Side-chain replacements in a nanobody against a bacterial DUF7716 domain-containing protein

The target, a DUF7716 domain-containing protein: MIKFIGIKNLIDSKENLSDYGFIYTLRNDDVETREGLLKCTFLLPENENDELLIESNKDYKNWLESPTFTDVVNNYMENHSDAATHSLINAVLHYWNHDDFLD

The starting nanobody, numbered sequentially along its chain: EVQLLESGGGLVQPGGSLRLSCAASGFTISKHQMSWVRQAPGKGPEWVSGIYPFSGITYYADSVQGRFTISRDNSKNTLYLQMNSLRAEDTAVYYCARVKITGAFLGKPTVEIKSRGQGTLVTVSS

Co-folded model of the target and the binder:
């Protein structure tokens, strides 16, 4: 089980994230605001045992798939070569709200 | 207008191969989660394979792993499914779909279909 506190650390690690599966948060974490995402606990299962543990525990919820998160960040960076962290967070929130990439 | 047009279905013997194509218009396939979904006679839809936007990471249902290959050609805005070692249980109408993955458990995604084509029939008969 890999754990990140705050979306900035998740963004910084995007090239090391899993090729499949969901990123999970605590059920009560706020994934709908920048301030919430900066405080979220992100959990990434590394194997089937981790998935069983997360899925059996109602304290967790799925958020974005790991490859989807990476695609959102990379697409925005390809269109904005000097993107600041706050702009990347906005791109993630845009995807969360619209199921579409912010260019 | 979003359109997906599947082609390449037909009658094939067990052990044979077939390549399905899906021409997309009205959107860019590399910016969306794309999947093949099939529906056998008298059964509900079954997710077969998917490809992630941009990265192009591919993934498969256990029932087709090692036999089917999803791919895309972004210059032609076209999705493909190469089906090898076909079996009778692969008989179905195959749909190209723009999807949202809403869950995953032990390699089995839960899929919401956002749009799909009319499908192409694949019949595997001995």
């Amino acid at each position: 089980m890999i754990k990140f506190i705050g979306i900035k650390n998740l963004i910084d690690s995007k090239e090391n994230l899993s090729d499949y599966g969901f990123i999970y948060t605590l059920r009560n974490d706020d994934v709908e605001t920048r301030e919430g995402l900066l405080k979220c606990t992100f959990l990434l299962p590394e194997n089937e045992n981790d998935e069983l543990l997360i899925e059996s525990n109602k304290d967790y919820k799925n958020w974005l798939e790991s490859p989807t998160f990476t695609d959102v960040v990379n697409n925005y960076m390809e269109n904005h070569s000097d993107a600041a962290t706050h702009s990347l967070i906005n791109a993630v929130l845009h995807y969360w709200n619209h199921d579409d990439f912010l260019d | 207008e979003v359109q997906l047009l599947e082609s390449g279905g037909g009658l094939v013997q067990p052990g044979g191969s077939l390549r399905l194509s899906c021409a997309a218009s009205g959107f860019t396939i590399s910016k969306h989660q794309m999947s093949w979904v099939r529906q056998a006679p008298g059964k509900g839809p079954e997710w077969v394979s998917g490809i992630y936007p941009f990265s192009g990471i591919t993934y498969y249902a256990d029932s087709v792993q090692g036999r089917f290959t999803i791919s895309r050609d972004n210059s032609k805005n076209t999705l493909y499914l190469q089906m090898n070692s076909l079996r009778a249980e692969d008989t179905a109408v195959y749909y190209c779909a723009r999807v949202k993955i809403t869950g995953a458990f032990l390699g089995k995604p839960t899929v919401e279909i956002k749009s799909r084509g009319q499908g192409t029939l694949v019949t595997v008969s001995s």

All structures and binding effects here are computed predictions, and none is measured.

1. The first round makes P53->V and I57->Q in the binder's CDR2, where P53 rests against target F101 and I57 against target D19. One would expect this variant to bind much more weakly than the starting design, which remains the parent sequence. The model cannot place it reliably. Losing proline's rigidity may loosen the loop, but either replacement could be responsible.

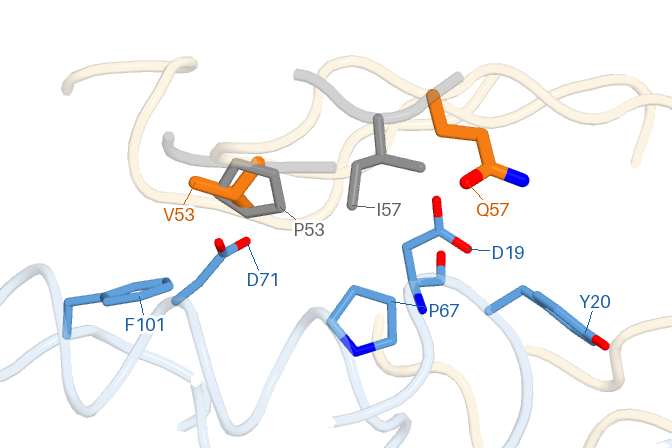
P53->V and I57->Q near target D19, P67 and F101, with old side chains gray, new ones orange and target residues blue. Only one of the repeated predictions is pictured each time, with dashes for its possible hydrogen bonds; the text goes by what most predictions agree on, which may be fewer bonds.

2. I57->V shortens the CDR2 side chain beside target D19, while I101->D changes a CDR3 residue lying against target F22 and E65. This form is predicted to perform far worse than the parent sequence. No dependable binding arrangement emerges. An aspartate would plausibly suit neither the aromatic ring of target F22 nor the negative charge of E65, though its effect is not isolated.

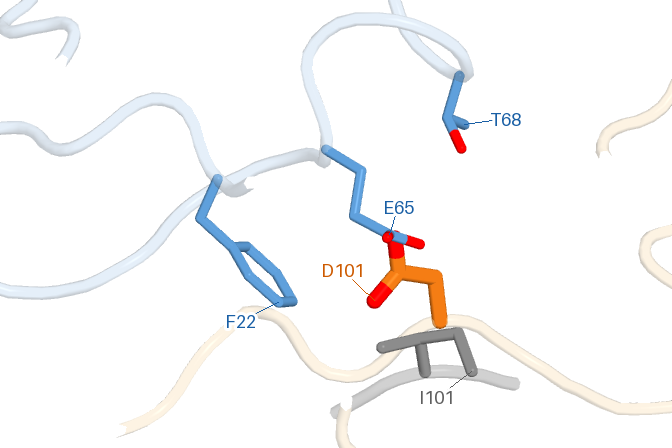
I101->D, overlaid on the parent's pose, with target F22, E65 and T68.

3. I101->V and A104->Q both fall in CDR3. Both old residues touch target F22, and I101 also meets target E65. The predicted change in binding is an increase, and this variant becomes the parent sequence. V101 keeps the same partners with a smaller hydrophobic side chain, while the longer Q104 reaches target Y20 as well as F22. The extra reach may help, but the credit belongs to the pair.

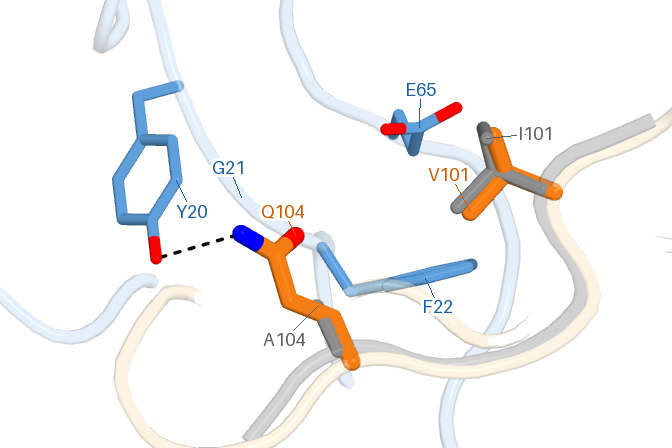
I101->V and A104->Q with target Y20, G21, F22 and E65.

4. Q33->H replaces a CDR1 residue that hydrogen-bonds to target E65, and I57->R replaces the CDR2 neighbor of target D19. The model expects binding to fall steeply. R57 bonds to the backbone of target D19 and touches Y20, but H33 only grazes target E65. Backbone hydrogen bonds from binder S55 to target D71 and binder L106 to target E51 also disappear, as does contact between binder F54 and target N75. These losses seem to outweigh what arginine adds.

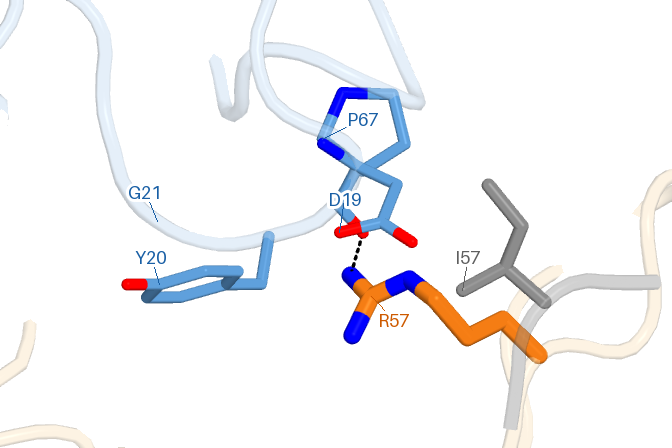
I57->R with target D19, Y20, G21 and P67.

5. H32->F changes a CDR1 residue that only brushes target D100, and P53->K removes the proline lying on target F101. Predicted engagement of the target wanes sharply relative to the parent sequence. The modelled complex is too uncertain to supply contacts. A long, charged lysine may be a poor substitute for a compact ring beside an aromatic residue, although F32 could also contribute.

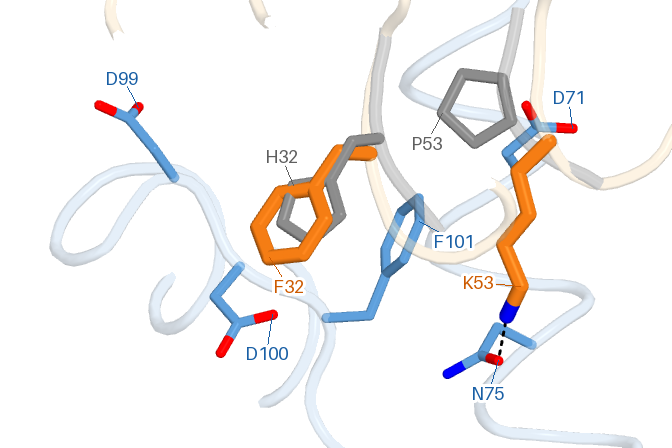
H32->F and P53->K with target D71, D100 and F101.

6. Q33->Y alters the CDR1 hydrogen-bond partner of target E65, and T102->V alters a CDR3 residue joined to target N62 by a backbone hydrogen bond. The binder's computed hold is much weaker than the parent's. No trustworthy pose is found. Tyrosine may be too bulky to reproduce glutamine's bond, but the two replacements cannot be judged separately.

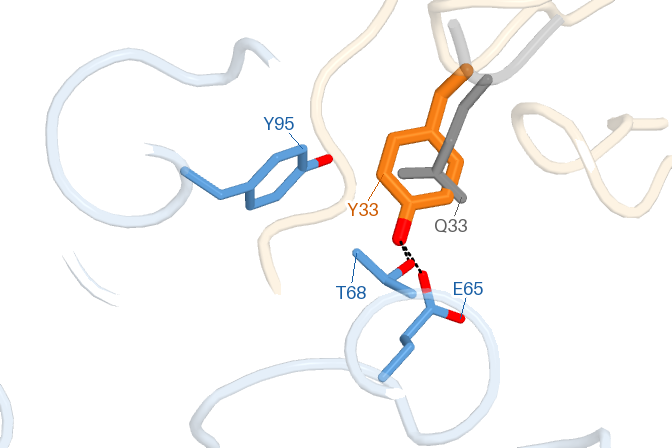
Q33->Y with target E65, T68 and Y95.

7. S55->N in CDR2 comes with G103->A in CDR3. S55 makes backbone and side-chain hydrogen bonds with target D71, while G103 sits at the edge of contact with target F22 and N62. One would expect weaker binding than with the parent sequence. N55 still touches target D71 but no longer bonds to it, and A103 gains nothing. Serine's short hydroxyl probably fits this carboxylate better than a longer amide does.

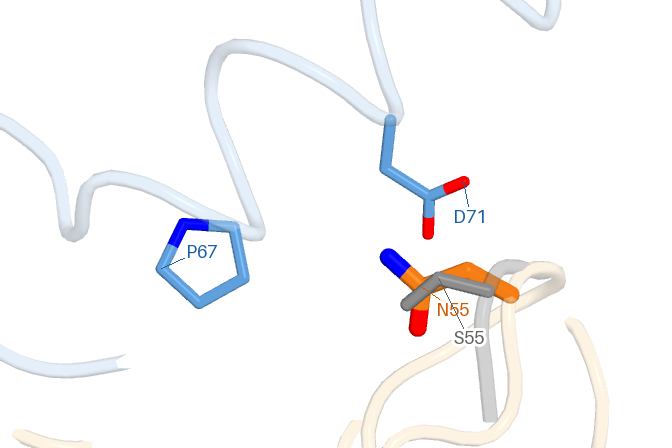
S55->N with target P67 and D71.

8. F54->Y adds a hydroxyl to the CDR2 ring that lies against target D71, N75 and F101, and K100->H replaces the CDR3 lysine salt-bridged to target D99. In the prediction, this form performs worse than the parent sequence. Y54 keeps the same neighbors, whereas H100, shorter and mostly uncharged, hardly reaches target D99. The missing salt bridge is the likelier cause.

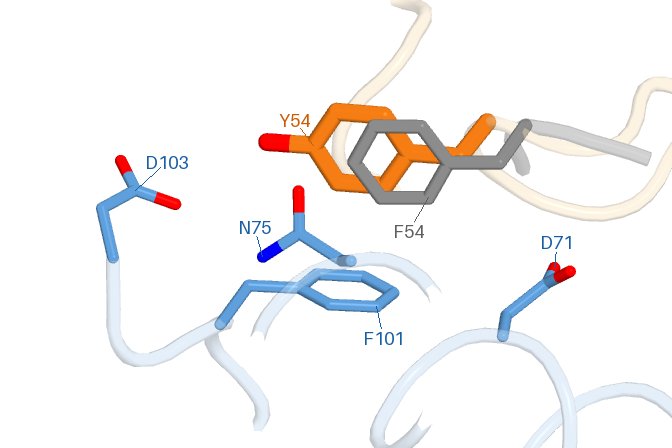
F54->Y with target D71, N75, F101 and D103.

9. P53->G, made alone, removes the CDR2 ring that contacts target F101. The computed effect on binding is a decrease from the parent sequence. G53 loses that contact and merely skims target D71. Binder K31 now touches target F101 and binder F54 gains a backbone bond to target D71, while binder L106 loses its bond to target E51. Proline probably supplies both nonpolar surface and a restrained loop shape.

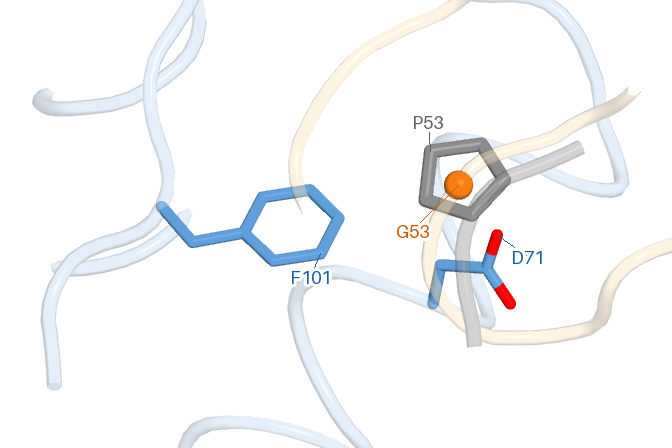
P53->G with target D71 and F101.

10. F54->H changes the ring beside target D71, N75 and F101, and G107->F enlarges a CDR3 glycine that has a backbone hydrogen bond with target Y20. The model expects binding to hold about level, so the parent sequence stays. F107 trades that bond for one to target E51 and spreads over Y20, P45, N47, E48 and E51. Binder Q104 gains bonds too, but H54 loses target F101 and binder F105 loses target E55. Gains and losses may cancel: a broader footprint need not be a better one.

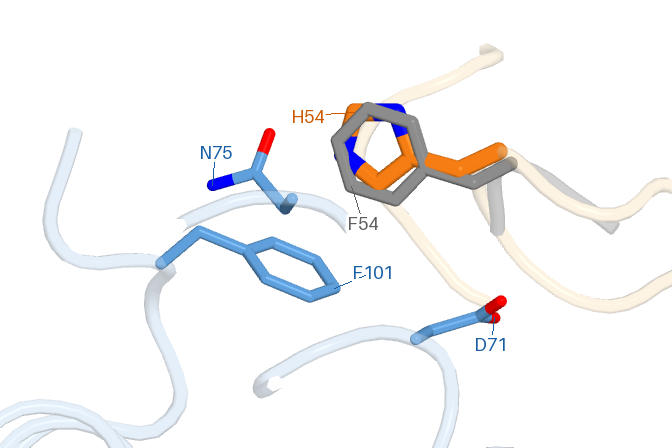
F54->H with target D71, N75 and F101.

11. T102->E and G103->H alter adjacent CDR3 residues, the first backbone-bonded to target N62 and the second lightly touching target F22 and N62. Modelled engagement drops far below that of the parent sequence. With no reliable placement, contacts cannot explain the result. This stretch may simply run too close to the target to accept larger side chains.

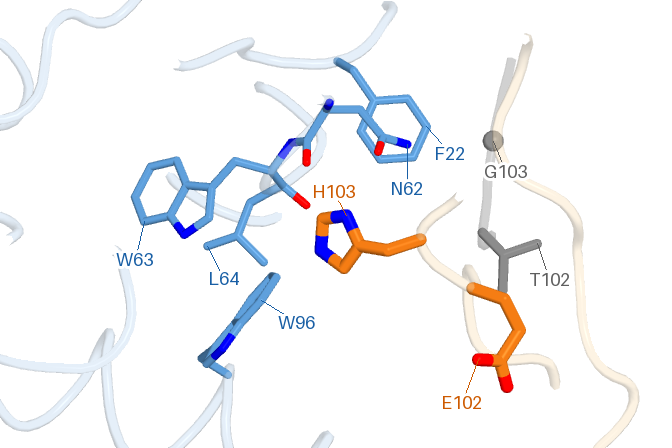
T102->E and G103->H, overlaid on the parent's pose, with target F22, N62, W63 and W96.

12. K100->T and V101->N replace the CDR3 lysine paired with target D99 and the valine against target F22 and E65. The binder's predicted hold is weaker than the parent's. N101 keeps both neighbors and adds a hydrogen bond to target E65, and binder Q104 bonds to the backbone of target F22, but T100 scarcely meets target D99. The new bonds apparently cannot repay the loss of a salt bridge and a hydrophobic side chain.

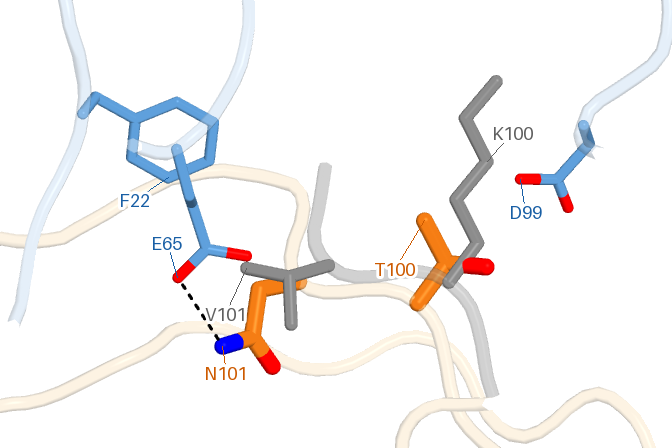
K100->T and V101->N with target F22, E65 and D99.

13. F54->T puts a small polar residue where the ring meets target D71, N75 and F101, while K100->N removes the positive charge facing target D99. One would expect far weaker binding than with the parent sequence. The variant has no well-defined place on the target. Asparagine cannot form the salt bridge, which probably matters, and threonine's share is unknown.

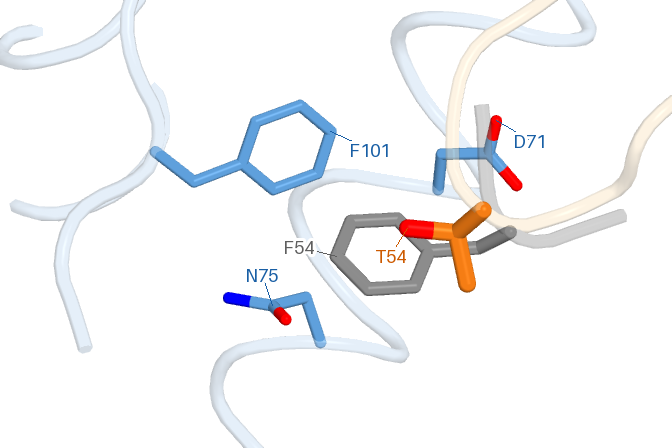
F54->T with target D71, N75 and F101.

14. F54->V, alone, puts a small nonpolar residue against the same target D71, N75 and F101. This form is predicted to outperform the parent sequence and takes its place. V54 keeps those contacts and adds a backbone hydrogen bond to target D71, and binder K31 now leans on target F101. The aromatic ring seems dispensable, and a compact side chain may let CDR2 settle closer.

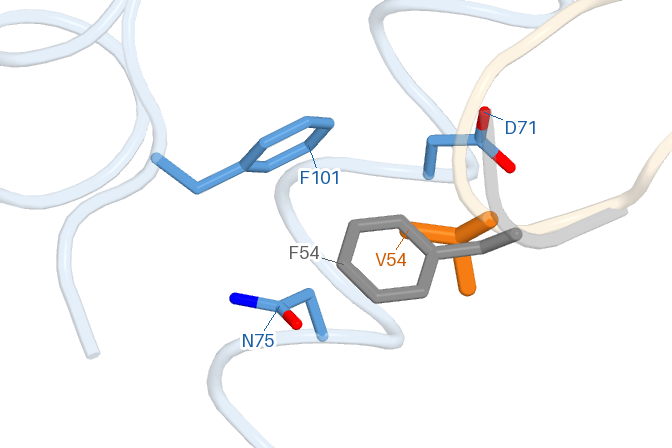
F54->V with target D71, N75 and F101.

15. V101->R brings a positive charge to the CDR3 position touching target F22 and E65. The predicted change from the parent sequence is a large decrease in binding. Yet R101 keeps both contacts and forms a salt bridge with target E65, and binder Q104 gains a bond to target E55. The contacts do not explain the loss. Crowding, or the cost of stripping water from a large charged group, might.

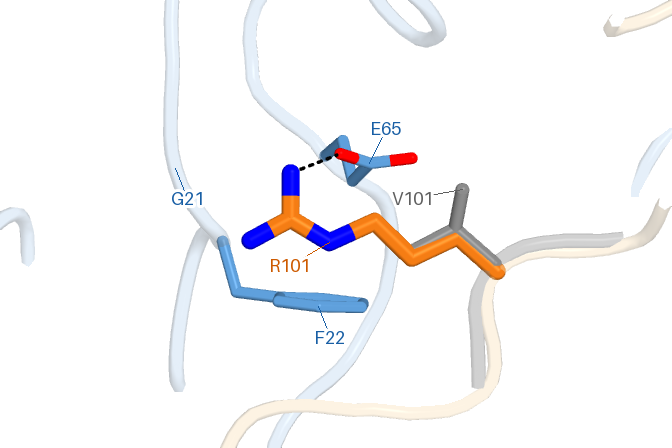
V101->R with target G21, F22 and E65.

16. K100->R preserves the charge of the CDR3 lysine that both lies against target D99 and forms a salt bridge with it. The model expects binding to fall below the parent's. R100 retains the bridge but not the close packing, though binder L106 gains contact with target L52. Lysine's shape therefore seems to matter along with its charge.

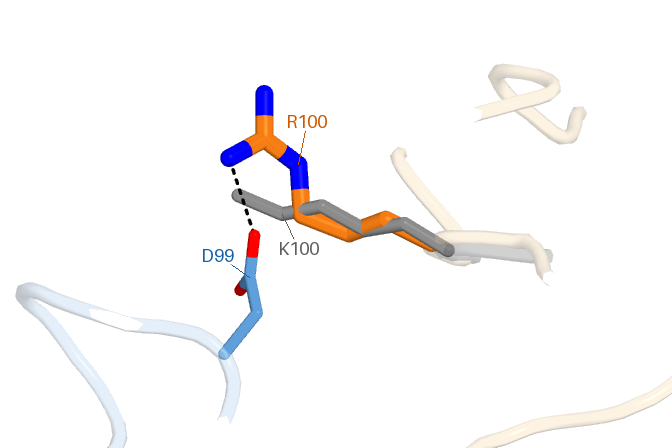
K100->R with target D99.

17. G103->P constrains the CDR3 backbone where glycine only brushes target F22 and N62. Predicted engagement weakens greatly compared with the parent sequence. P103 presses on target N62, but the binder shifts, and its T102 loses the backbone bond to target N62 while its Q104 leaves target F22. The loop probably needs a conformation that glycine allows and proline forbids.

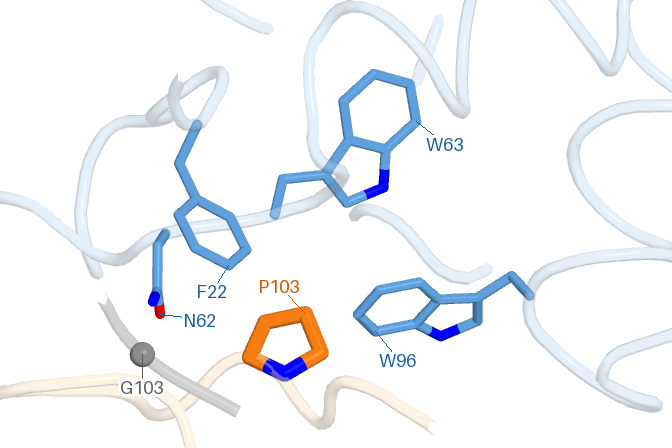
G103->P, with the parent overlaid on the variant's pose, beside target F22, N62, W63 and W96.

18. K31->R in CDR1 comes with P109->V in CDR3. K31 hydrogen-bonds to target N75, touches target F101 and forms a salt bridge with target D103, whereas P109 has no consistent target contact. The binder's computed hold is stronger, and both replacements enter the parent sequence. R31 gives up target N75 but bridges both D100 and D103, and it bonds to the backbone of F101 while still resting on that residue. Binder Q104 gains a bond to target E65 and binder F105 reaches target E51, although binder K100 packs less closely on target D99. Arginine's broad charged group likely suits this acidic loop, but V109, still out of steady contact, could contribute through loop shape.

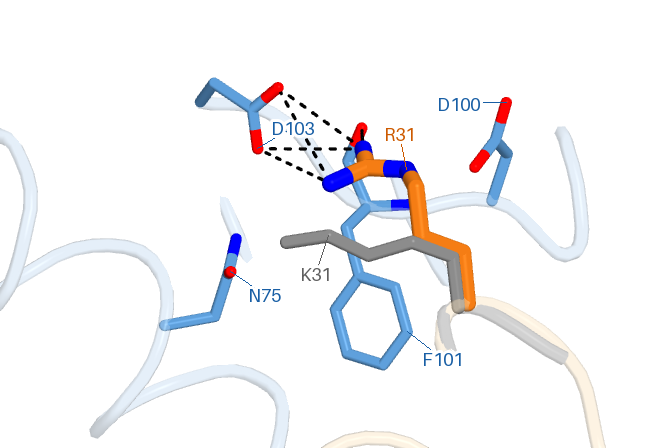
K31->R with target N75, D100, F101 and D103.

19. Y52->F and I57->M both lie in CDR2. Y52 hydrogen-bonds to target E65 and lies against E65 and P67, while I57 touches target D19. One would expect this variant to bind more weakly than the parent sequence, which is retained. Both new residues preserve the packing, but neither F52 nor binder Q104 now bonds to target E65. The missing tyrosine hydroxyl is the likeliest explanation, though it is not tested alone.

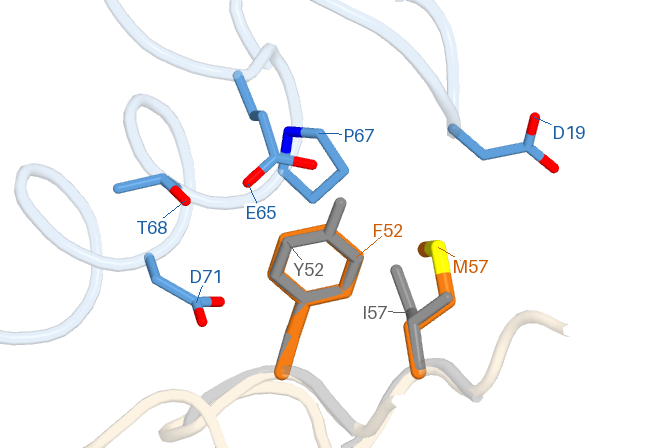
Y52->F and I57->M with target D19, E65 and P67.

The best design carries K31->R, F54->V, I101->V, A104->Q and P109->V, and is predicted to bind far better than the start.

Its sequence: EVQLLESGGGLVQPGGSLRLSCAASGFTISRHQMSWVRQAPGKGPEWVSGIYPVSGITYYADSVQGRFTISRDNSKNTLYLQMNSLRAEDTAVYYCARVKVTGQFLGKVTVEIKSRGQGTLVTVSS

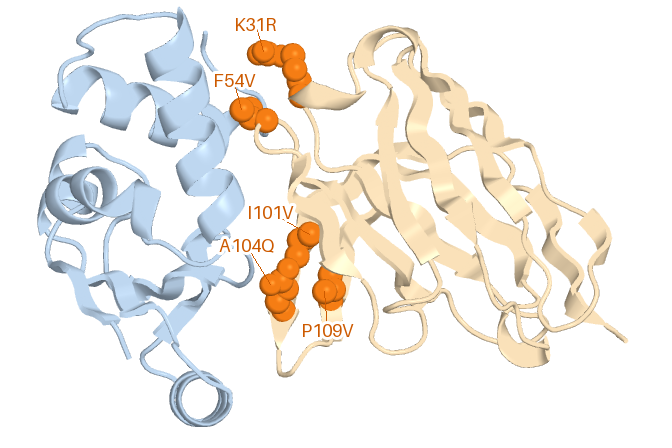
The final complex, with the target pale blue, the binder pale orange and side chains that differ from the start as orange spheres.

The predictions favor a binder that meets the target's acidic C-terminal loop with positive charges: arginine at 31 for target D100 and D103, and lysine at 100 for target D99. They favor hydrogen-bond donors at binder Q33, Y52 and Q104 around target E65, and serine at 55 for target D71. Compact nonpolar residues suit the aromatic patches, with binder P53 and V54 on target F101 and binder V101 on target F22. Binder I57 stays beside target D19, while binder F105 and L106, never varied, cover the target helix from E48 to E55.

The predictions disfavor replacing binder P53 or K100, placing either charge at binder position 101, and giving up the bonds to target E65 or D71. They also disfavor enlarging or stiffening binder T102 and G103, where CDR3 passes target N62. Several of these preferences rest on paired replacements and are tentative, but overall a new contact counts for little if it disturbs the existing fit.